The target was a YHS domain-containing protein from Algisphaera agarilytica, or possibly a single domain of it. Its binding site combined a loop rich in aromatic side chains with neighbouring helical surfaces, and the binder was a 78-residue minibinder. All structures and binding effects described here were computed, not measured, and may be mistaken.

Target sequence: MTAPQALSQADGNVDKNGVAIKGYDPVAYFPDHGGEATKGKKDITAEYNGAVYRFASEANRDVFLSDPEAYAPAYGGWCAYAMADGKPVTVDPKRFEVHDGRLFLFYRDWFTDTLKPWQKDRDTLRDRADRAWSEIVEESEG

Starting binder sequence: QPVSLEELLAHIRRFSPEQLEALRRLIEAALRGRSKHAKRRLRDAGISEEDAEVIHSFFQNEDYATQREVLAIVRALQ

Predicted starting complex, target first:
């Protein structure tokens, strides 16, 4: 009913063509749909809240379209750990966690792996990230 | 087996000014989610492969608060 987030592409982590999750399939992360980071195909797409999602199969696209909010990544696809500090930081689409039915993505490089500290304090960091994201979305709507 | 803060500090106390500066810049960048090419940056500053692996092991396993603590220590050593 009141889910006005991500109506603006400026809030979400998308590339120059509006593609979310660097083209990875948002449904494939979920255990019932493979549970693995899987690249989507360029020609199997759907738009949701101003972002273009790619899918590994027509079936996954149909699943997404039945309930996009359930499968879209939290925080517009920004790093969940950094979002607890209110910072929109990009992600490694292969570094993820599905928890309580929500998809979270994380920044990772040789030096930093933000999933690790996230998992040590998940509930607290999630509450902070949820609040920070709500503030970002609210400010962009004003 | 994660590297402890004490173990990390034992290594960085021996760093040259150039090595400390490279580490400082890298931690600052990492706190902004911009630590791409970190291994190459450390190597270019003359940080040994052994020291780089200690840094890798520590920072891969620590939160932002601990990274900020190390940053403050690095600044104090300069």
């Amino acid at each position: 009913m009141t889910a006005p987030q991500a109506l603006s592409q400026a809030d979400g982590n998308v590339d120059k063509n509006g593609v979310a999750i660097k083209g990875y399939d948002p449904v494939a992360y979920f255990p019932d749909h493979g549970g693995e980071a899987t690249k989507g195909k360029k020609d199997i797409t759907a738009e949701y809240n101003g972002a273009v999602y790619r899918f590994a199969s027509e079936a996954n696209r149909d699943v997404f379209l039945s309930d996009p909010e359930a499968y879209a990544p939290a925080y517009g696809g920004w790093c969940a750990y950094a979002m607890a500090d209110g910072k929109p930081v990009t992600v490694d689409p292969k570094r993820f966690e599905v928890h309580d039915g929500r998809l979270f993505l994380f920044y990772r490089d040789w030096f930093t792996d933000t999933l690790k500290p996230w998992q040590k304090d998940r509930d607290t960091l999630r509450d902070r990230a949820d609040r920070a994201w709500s503030e970002i979305v609210e400010e962009s709507e004003g | 087996q994660p590297v402890s803060l004490e173990e990390l500090l034992a290594h960085i106390r021996r760093f040259s000014p150039e090595q400390l500066e490279a580490l400082r810049r890298l931690i600052e960048a990492a706190l902004r989610g911009r630590s791409k090419h970190a291994k190459r940056r450390l190597r270019d500053a003359g940080i040994s492969e052994e020291d780089a692996e200690v840094i890798h092991s520590f920072f891969q396993n620590e939160d932002y608060a601990t990274q900020r603590e190390v940053l403050a220590i690095v600044r104090a050593l300069q």

In the starting model, the target's loop residues Trp110 and Phe111 lay against the binder's second, third and fourth helices. The binder's Ser35 hydrogen-bonded to the same loop, and its fifth helix reached the target's Tyr81, Ala82 and Asp85. Each design was made from the best sequence so far, called the parent sequence, and compared with it.

With alanine in place of the binder's Ser35, predicted recognition of the target was far poorer. Serine had hydrogen-bonded to the target's Asp109 and Thr112, and through its backbone to Tyr107, while touching Phe111. The variant could not be placed reliably on the target. Alanine lacks only the hydroxyl, which suggests that this group helped anchor the binder.

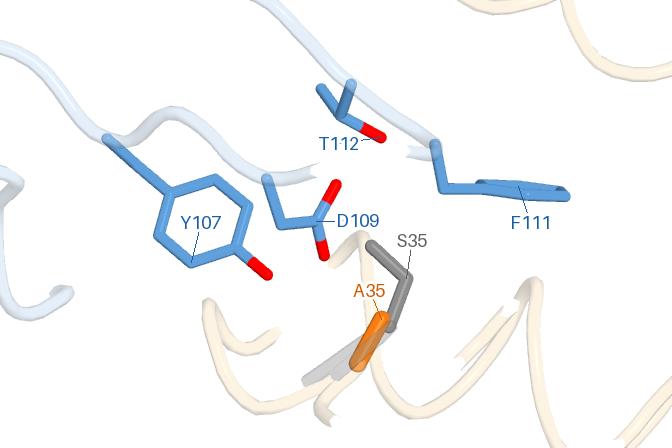
Alanine in place of Ser35 near the target's Tyr107, Asp109, Phe111 and Thr112, with the old side chain gray, the new one orange and target residues blue. Dashes in these pictures mark polar contacts in a single prediction; the description keeps to bonds found in a majority of the models.

Tryptophan in place of Lys39, with valine in place of Phe59, left the binder's modelled hold much looser. Lysine had rested against the target's Trp110 and phenylalanine against Phe111. The binder now sat differently, with tryptophan touching both rings and Val59 making a backbone hydrogen bond to the target's Lys116. Losing the aromatic pairing at position 59 may have hurt, but either mutation could have been responsible.

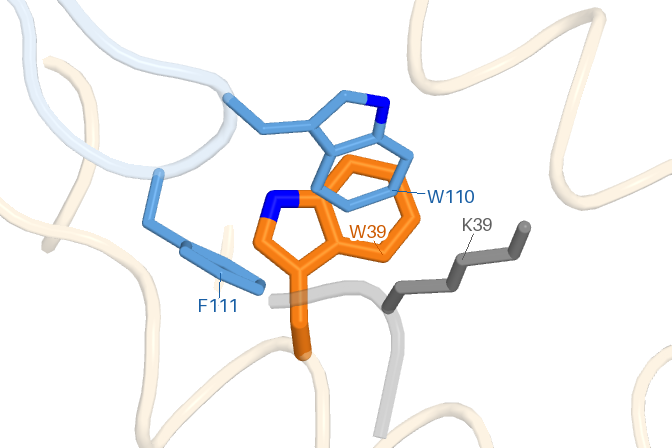
Tryptophan in place of Lys39 near the target's Trp110 and Phe111, with the old binder laid onto the new pose.

Compared with the parent sequence, the binder carrying only isoleucine in place of Phe59 showed a large predicted loss of affinity. No dependable binding arrangement emerged. Isoleucine is hydrophobic too, so the target's Phe111 probably needed the reach and flat face of a ring here.

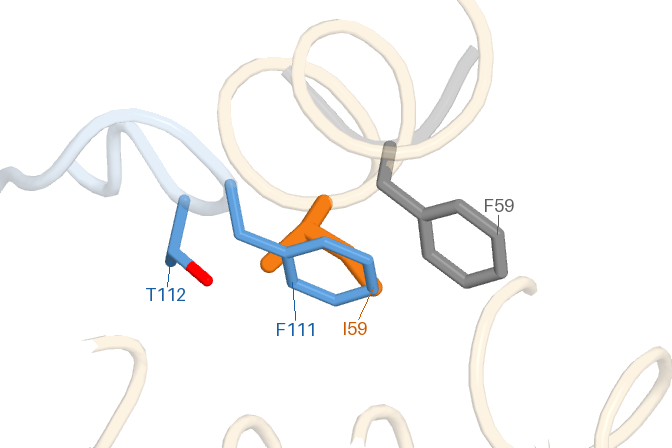
Isoleucine in place of Phe59 near the target's Phe111 and Thr112, with the variant laid onto the earlier design's pose.

In the design with glutamine in place of Leu31 and tyrosine in place of Asp63, computed recognition was far poorer. Leu31 had only grazed the target's Lys87, and Asp63 its Tyr81 and Pro117. The variant's position was uncertain, and such faint contacts did not explain so large a loss.

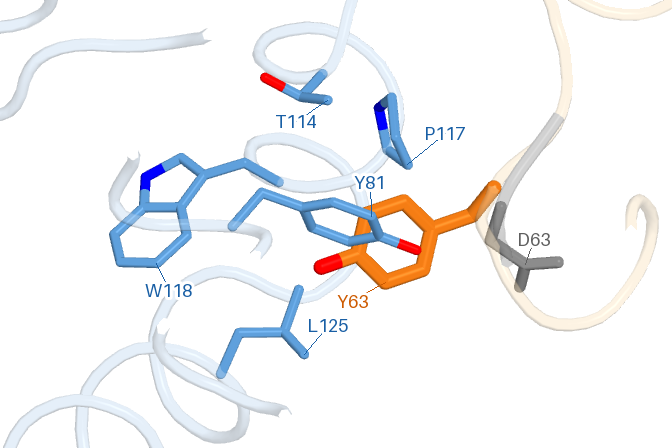
Tyrosine in place of Asp63 near the target's Tyr81, Thr114 and Pro117, with the variant laid onto the earlier design's pose.

Glycine in place of Ser35, with proline in place of Asp63, left the predicted hold much looser, again without a trustworthy placement. Glycine removed the hydroxyl that had bonded to the target's Asp109 and Thr112. Both mutations also fell in binder loops, where glycine adds flexibility and proline restricts it, so their effects could not be separated.

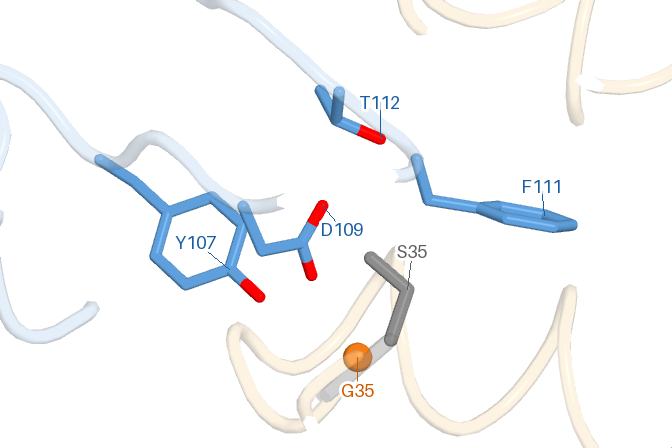
Glycine in place of Ser35 near the target's Tyr107, Asp109, Phe111 and Thr112.

The binder carrying phenylalanine in place of Gly33 and arginine in place of Lys39 showed a large predicted gain in affinity. Glycine had scarcely reached the target's Val89 and Tyr107, whereas the new ring nestled against both, as well as Ala82 and Thr114. Arginine lay along Trp110 as lysine had. The binder's Gln60 gained a hydrogen bond to the backbone of Phe111, while Ser35 lost its backbone bond to Tyr107. Filling a largely nonpolar patch seems the likeliest source of the gain, although neither mutation was tested alone. This design became the parent sequence.

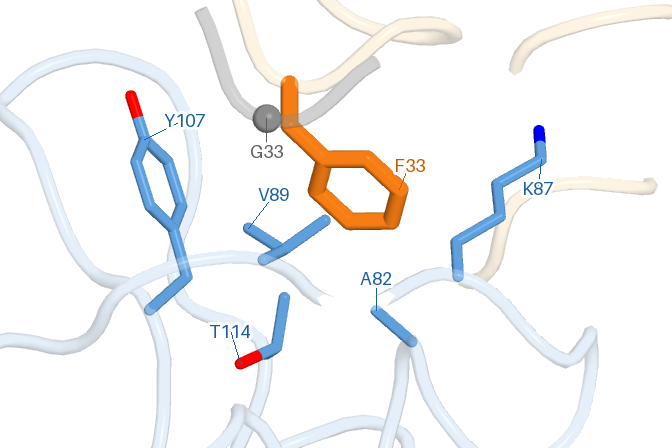
Phenylalanine in place of Gly33 near the target's Ala82, Val89, Tyr107 and Thr114.

With tyrosine in place of Phe33 and tryptophan in place of Gln60, modelled recognition was poorer. Tyrosine reached the target's Tyr81 and hydrogen-bonded to Asp85, but left Tyr107. Tryptophan spread across Arg108, Trp110, Phe111 and Asp113 and made a backbone bond to Lys116, giving up glutamine's hydrogen bonds to the target loop's backbone. The binder's Ile55 also lost touch with Phe111. The added bulk may have disturbed the fit, and the parent sequence stayed.

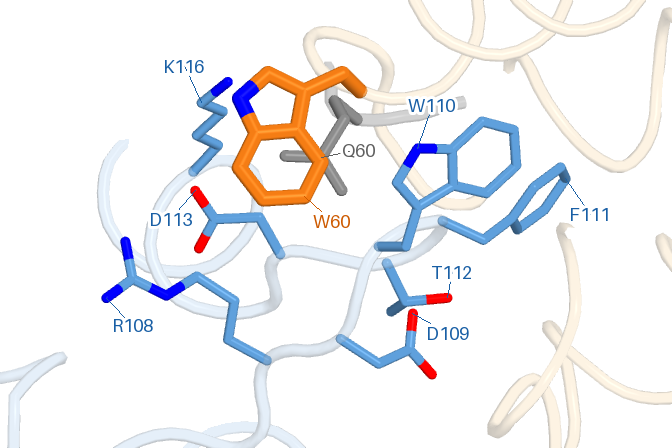
Tryptophan in place of Gln60 near the target's loop from Arg108 to Asp113 and its Lys116.

Lysine in place of Ser35 left the predicted hold looser. Serine's hydrogen bonds to the target's Asp109 and Thr112 disappeared, and lysine merely brushed Tyr107 and Asp109. The binder's neighbouring Lys36 traded its backbone bond to Asp109 for a salt bridge, which apparently did not compensate. A long, flexible side chain probably could not reproduce serine's short-range bonds.

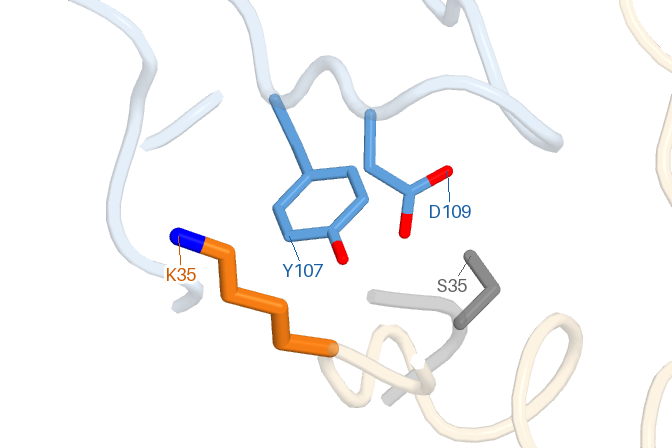
Lysine in place of Ser35 near the target's Tyr107 and Asp109, with the old binder laid onto the new pose.

The binder carrying arginine in place of His56 showed a gain in computed affinity. Like histidine, arginine lay against the target's Trp110 and hydrogen-bonded to its backbone, but it also reached Phe111. The binder's Gln60 settled against Phe111, Thr112 and Asp113, while losing its bond to the backbone of Asp109. Arginine's length and flat, charged tip suit aromatic surfaces, which may explain the improvement. The mutation was carried into the new parent sequence.

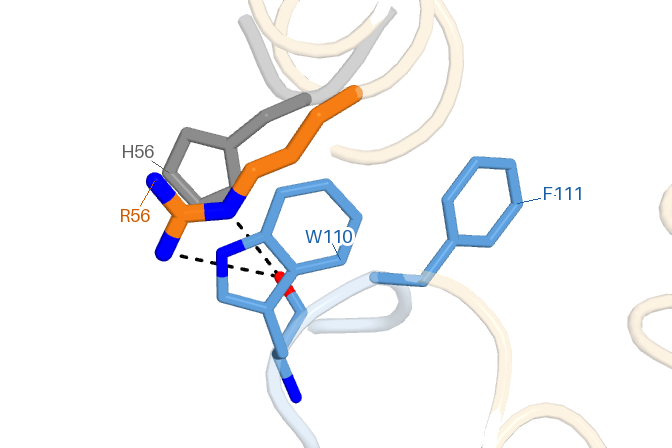
Arginine in place of His56 near the target's Trp110 and Phe111.

In the design with valine in place of Leu26, methionine in place of Lys36 and isoleucine in place of Gln60, predicted recognition was essentially intact. Valine still touched the target's Phe111, and methionine kept the bond to Asp109, which needed only the binder's backbone. Isoleucine covered much the same surface as glutamine without its hydrogen bonds to Trp110 and Lys116. The binder's Asn61 picked up a bond to Lys116, perhaps compensating, while Arg56 slipped off Phe111. These mutations were not kept.

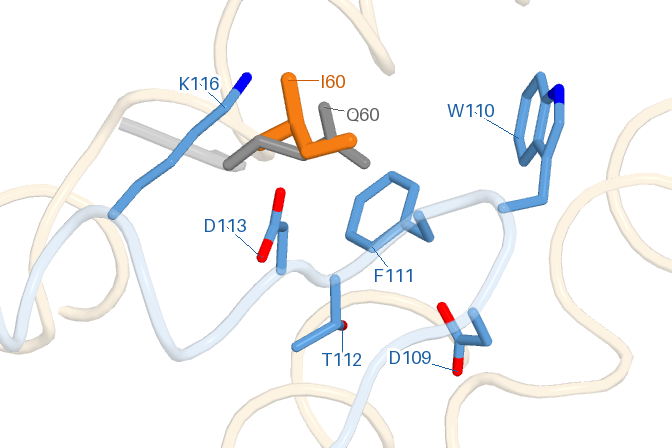
Isoleucine in place of Gln60 near the target's loop from Asp109 to Asp113 and its Lys116.

Glycine in place of Arg56 left the modelled hold looser. Position 56 now hardly met the target's Trp110 and Phe111, and its hydrogen bond was gone. The binder's Gln60 made new contacts with Asp109, Trp110 and Phe111 but lost those with Thr112 and Lys116. The missing side chain was the likely cause, though glycine can also destabilize a helix.

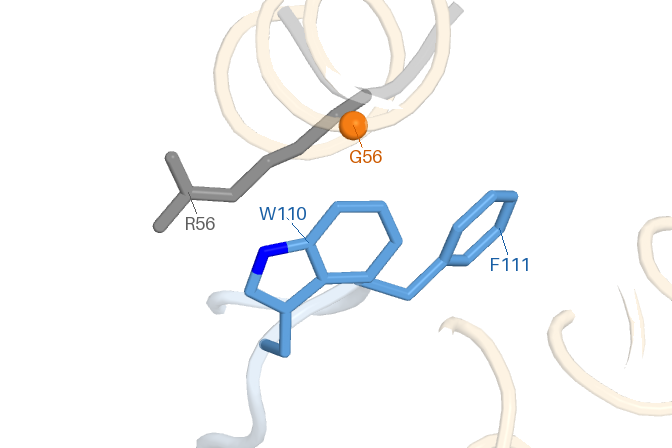
Glycine in place of Arg56 near the target's Trp110 and Phe111.

The binder carrying tryptophan in place of Arg39 and phenylalanine in place of Leu42 showed a predicted loss of affinity. Both original residues had leaned on the target's Trp110. Tryptophan met Phe111 instead, and phenylalanine found no lasting contact. The binder's Ala38 lost both target rings and Arg56 no longer lay against Trp110, although Ser35 gained a backbone bond to Asp109. Together, the larger side chains seem to have crowded Trp110 out of its seat.

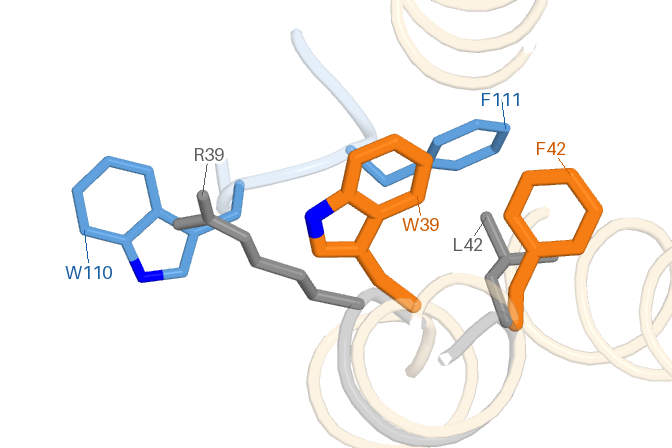
Tryptophan in place of Arg39 and phenylalanine in place of Leu42 near the target's Trp110 and Phe111.

With tyrosine in place of Phe59 and valine in place of Tyr64, computed recognition was about unchanged. Tyr59 kept a ring against the target's Phe111 and added contact with Thr112, consistent with an aromatic preference there. Tyr64 had rested on the target's Tyr81 and Asp85, whereas valine only skimmed Tyr81. Either that ring mattered little or the two effects cancelled, and the parent sequence was retained.

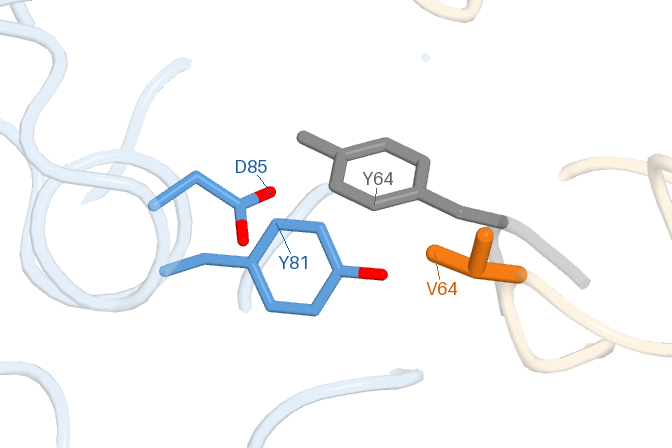
Valine in place of Tyr64 near the target's Tyr81 and Asp85.

Leucine in place of Ile55, asparagine in place of Tyr64 and arginine in place of Glu69 together left the predicted hold tighter. Asparagine stayed against the target's Tyr81, bonded to it through the binder's backbone, and hydrogen-bonded to Asp85. Leucine had less contact with Phe111 than isoleucine, Arg56 lost that ring, and position 69 had no persistent target contact before or after. The new polar bonds were a plausible source of the gain, but no design isolated them. All three mutations entered the parent sequence.

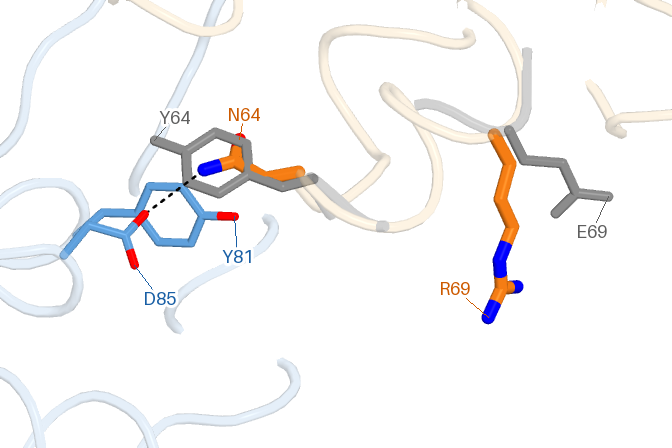
Asparagine in place of Tyr64 and arginine in place of Glu69, with the target's Tyr81 and Asp85.

The binder carrying serine in place of Glu53 showed no appreciable change in predicted affinity. Glutamate had only brushed the target's Trp110 and serine made no sustained contact, so there was probably little to lose. The mutation was not carried forward.

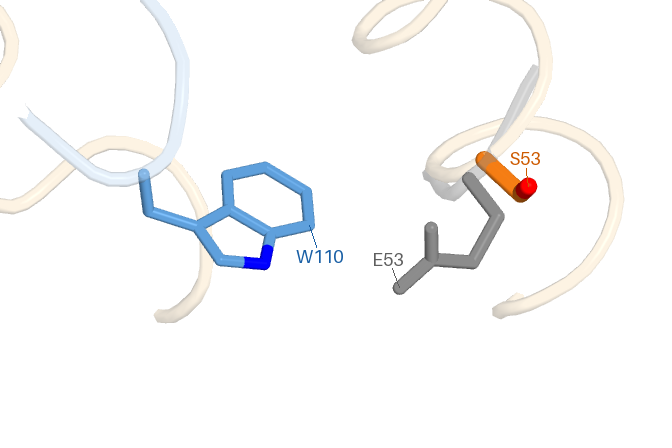
Serine in place of Glu53 near the target's Trp110.

In the design with aspartate in place of Ser35, histidine in place of Arg39 and glutamate in place of Gln60, modelled recognition was far poorer. Aspartate made hydrogen bonds to the target's Tyr107, Phe111 and Thr112, but put a negative charge beside Asp109, to which the binder's Lys36 lost its backbone bond. Histidine still touched Trp110. Glutamate formed a salt bridge with Lys116, but sat near Asp113 and lost glutamine's bond to the backbone of Trp110. Repulsion from the loop's aspartates may have outweighed the new bonds, though no single mutation could be blamed.

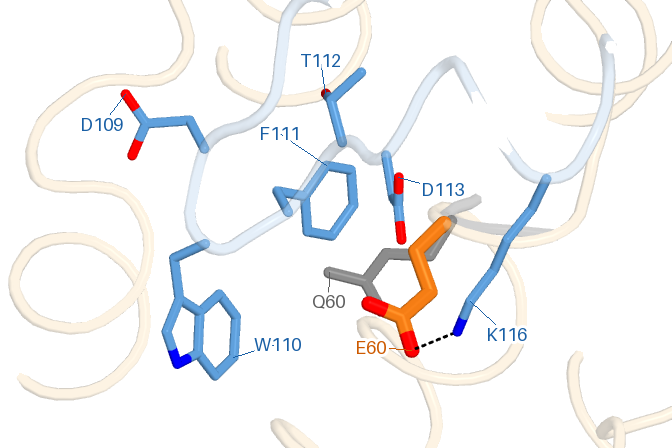
Glutamate in place of Gln60 near the target's loop from Asp109 to Asp113 and its Lys116.

The best design overall carried Phe33, Arg39, Leu55, Arg56, Asn64 and Arg69. It was predicted to bind far better than the starting binder, and its interface was modelled with confidence.

Final binder sequence: QPVSLEELLAHIRRFSPEQLEALRRLIEAALRFRSKHARRRLRDAGISEEDAEVLRSFFQNEDNATQRRVLAIVRALQ

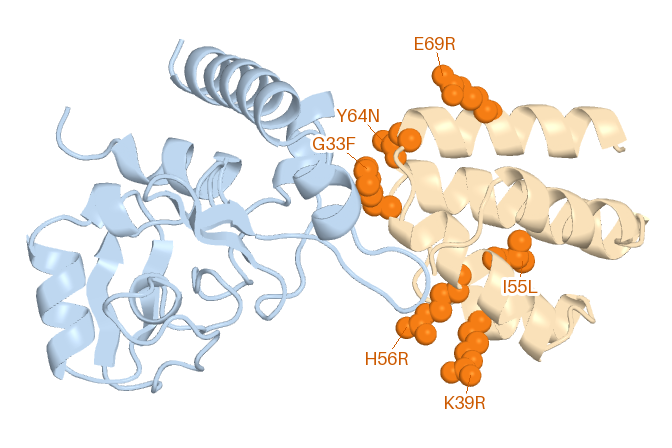
The whole final complex, with the target pale blue, the binder pale orange and side chains that differ from the start as orange spheres.

The predictions favored a binder that cradled the target's Trp110 and Phe111, using Leu26, Ala30, Ala38 and Leu42 as a nonpolar lining, an aromatic ring at position 59 and arginine at 56. They favored serine at 35 for bonding to the target's Asp109 and Thr112. In combination with other mutations, they also favored phenylalanine at 33 over the target's Ala82 and Val89, arginine at 39 along Trp110, and asparagine at 64 beside Tyr81 and Asp85. Glutamine suited position 60, with isoleucine tolerated in one combination, while positions 36 and 53 appeared permissive. The predictions argued against replacing Ser35, removing the ring at 59 or stripping the side chain from 56. Less certainly, they disfavored altering Asp63, adding bulky rings at 39, 42 or 60, and placing negative charges beside the target's Asp109 and Asp113.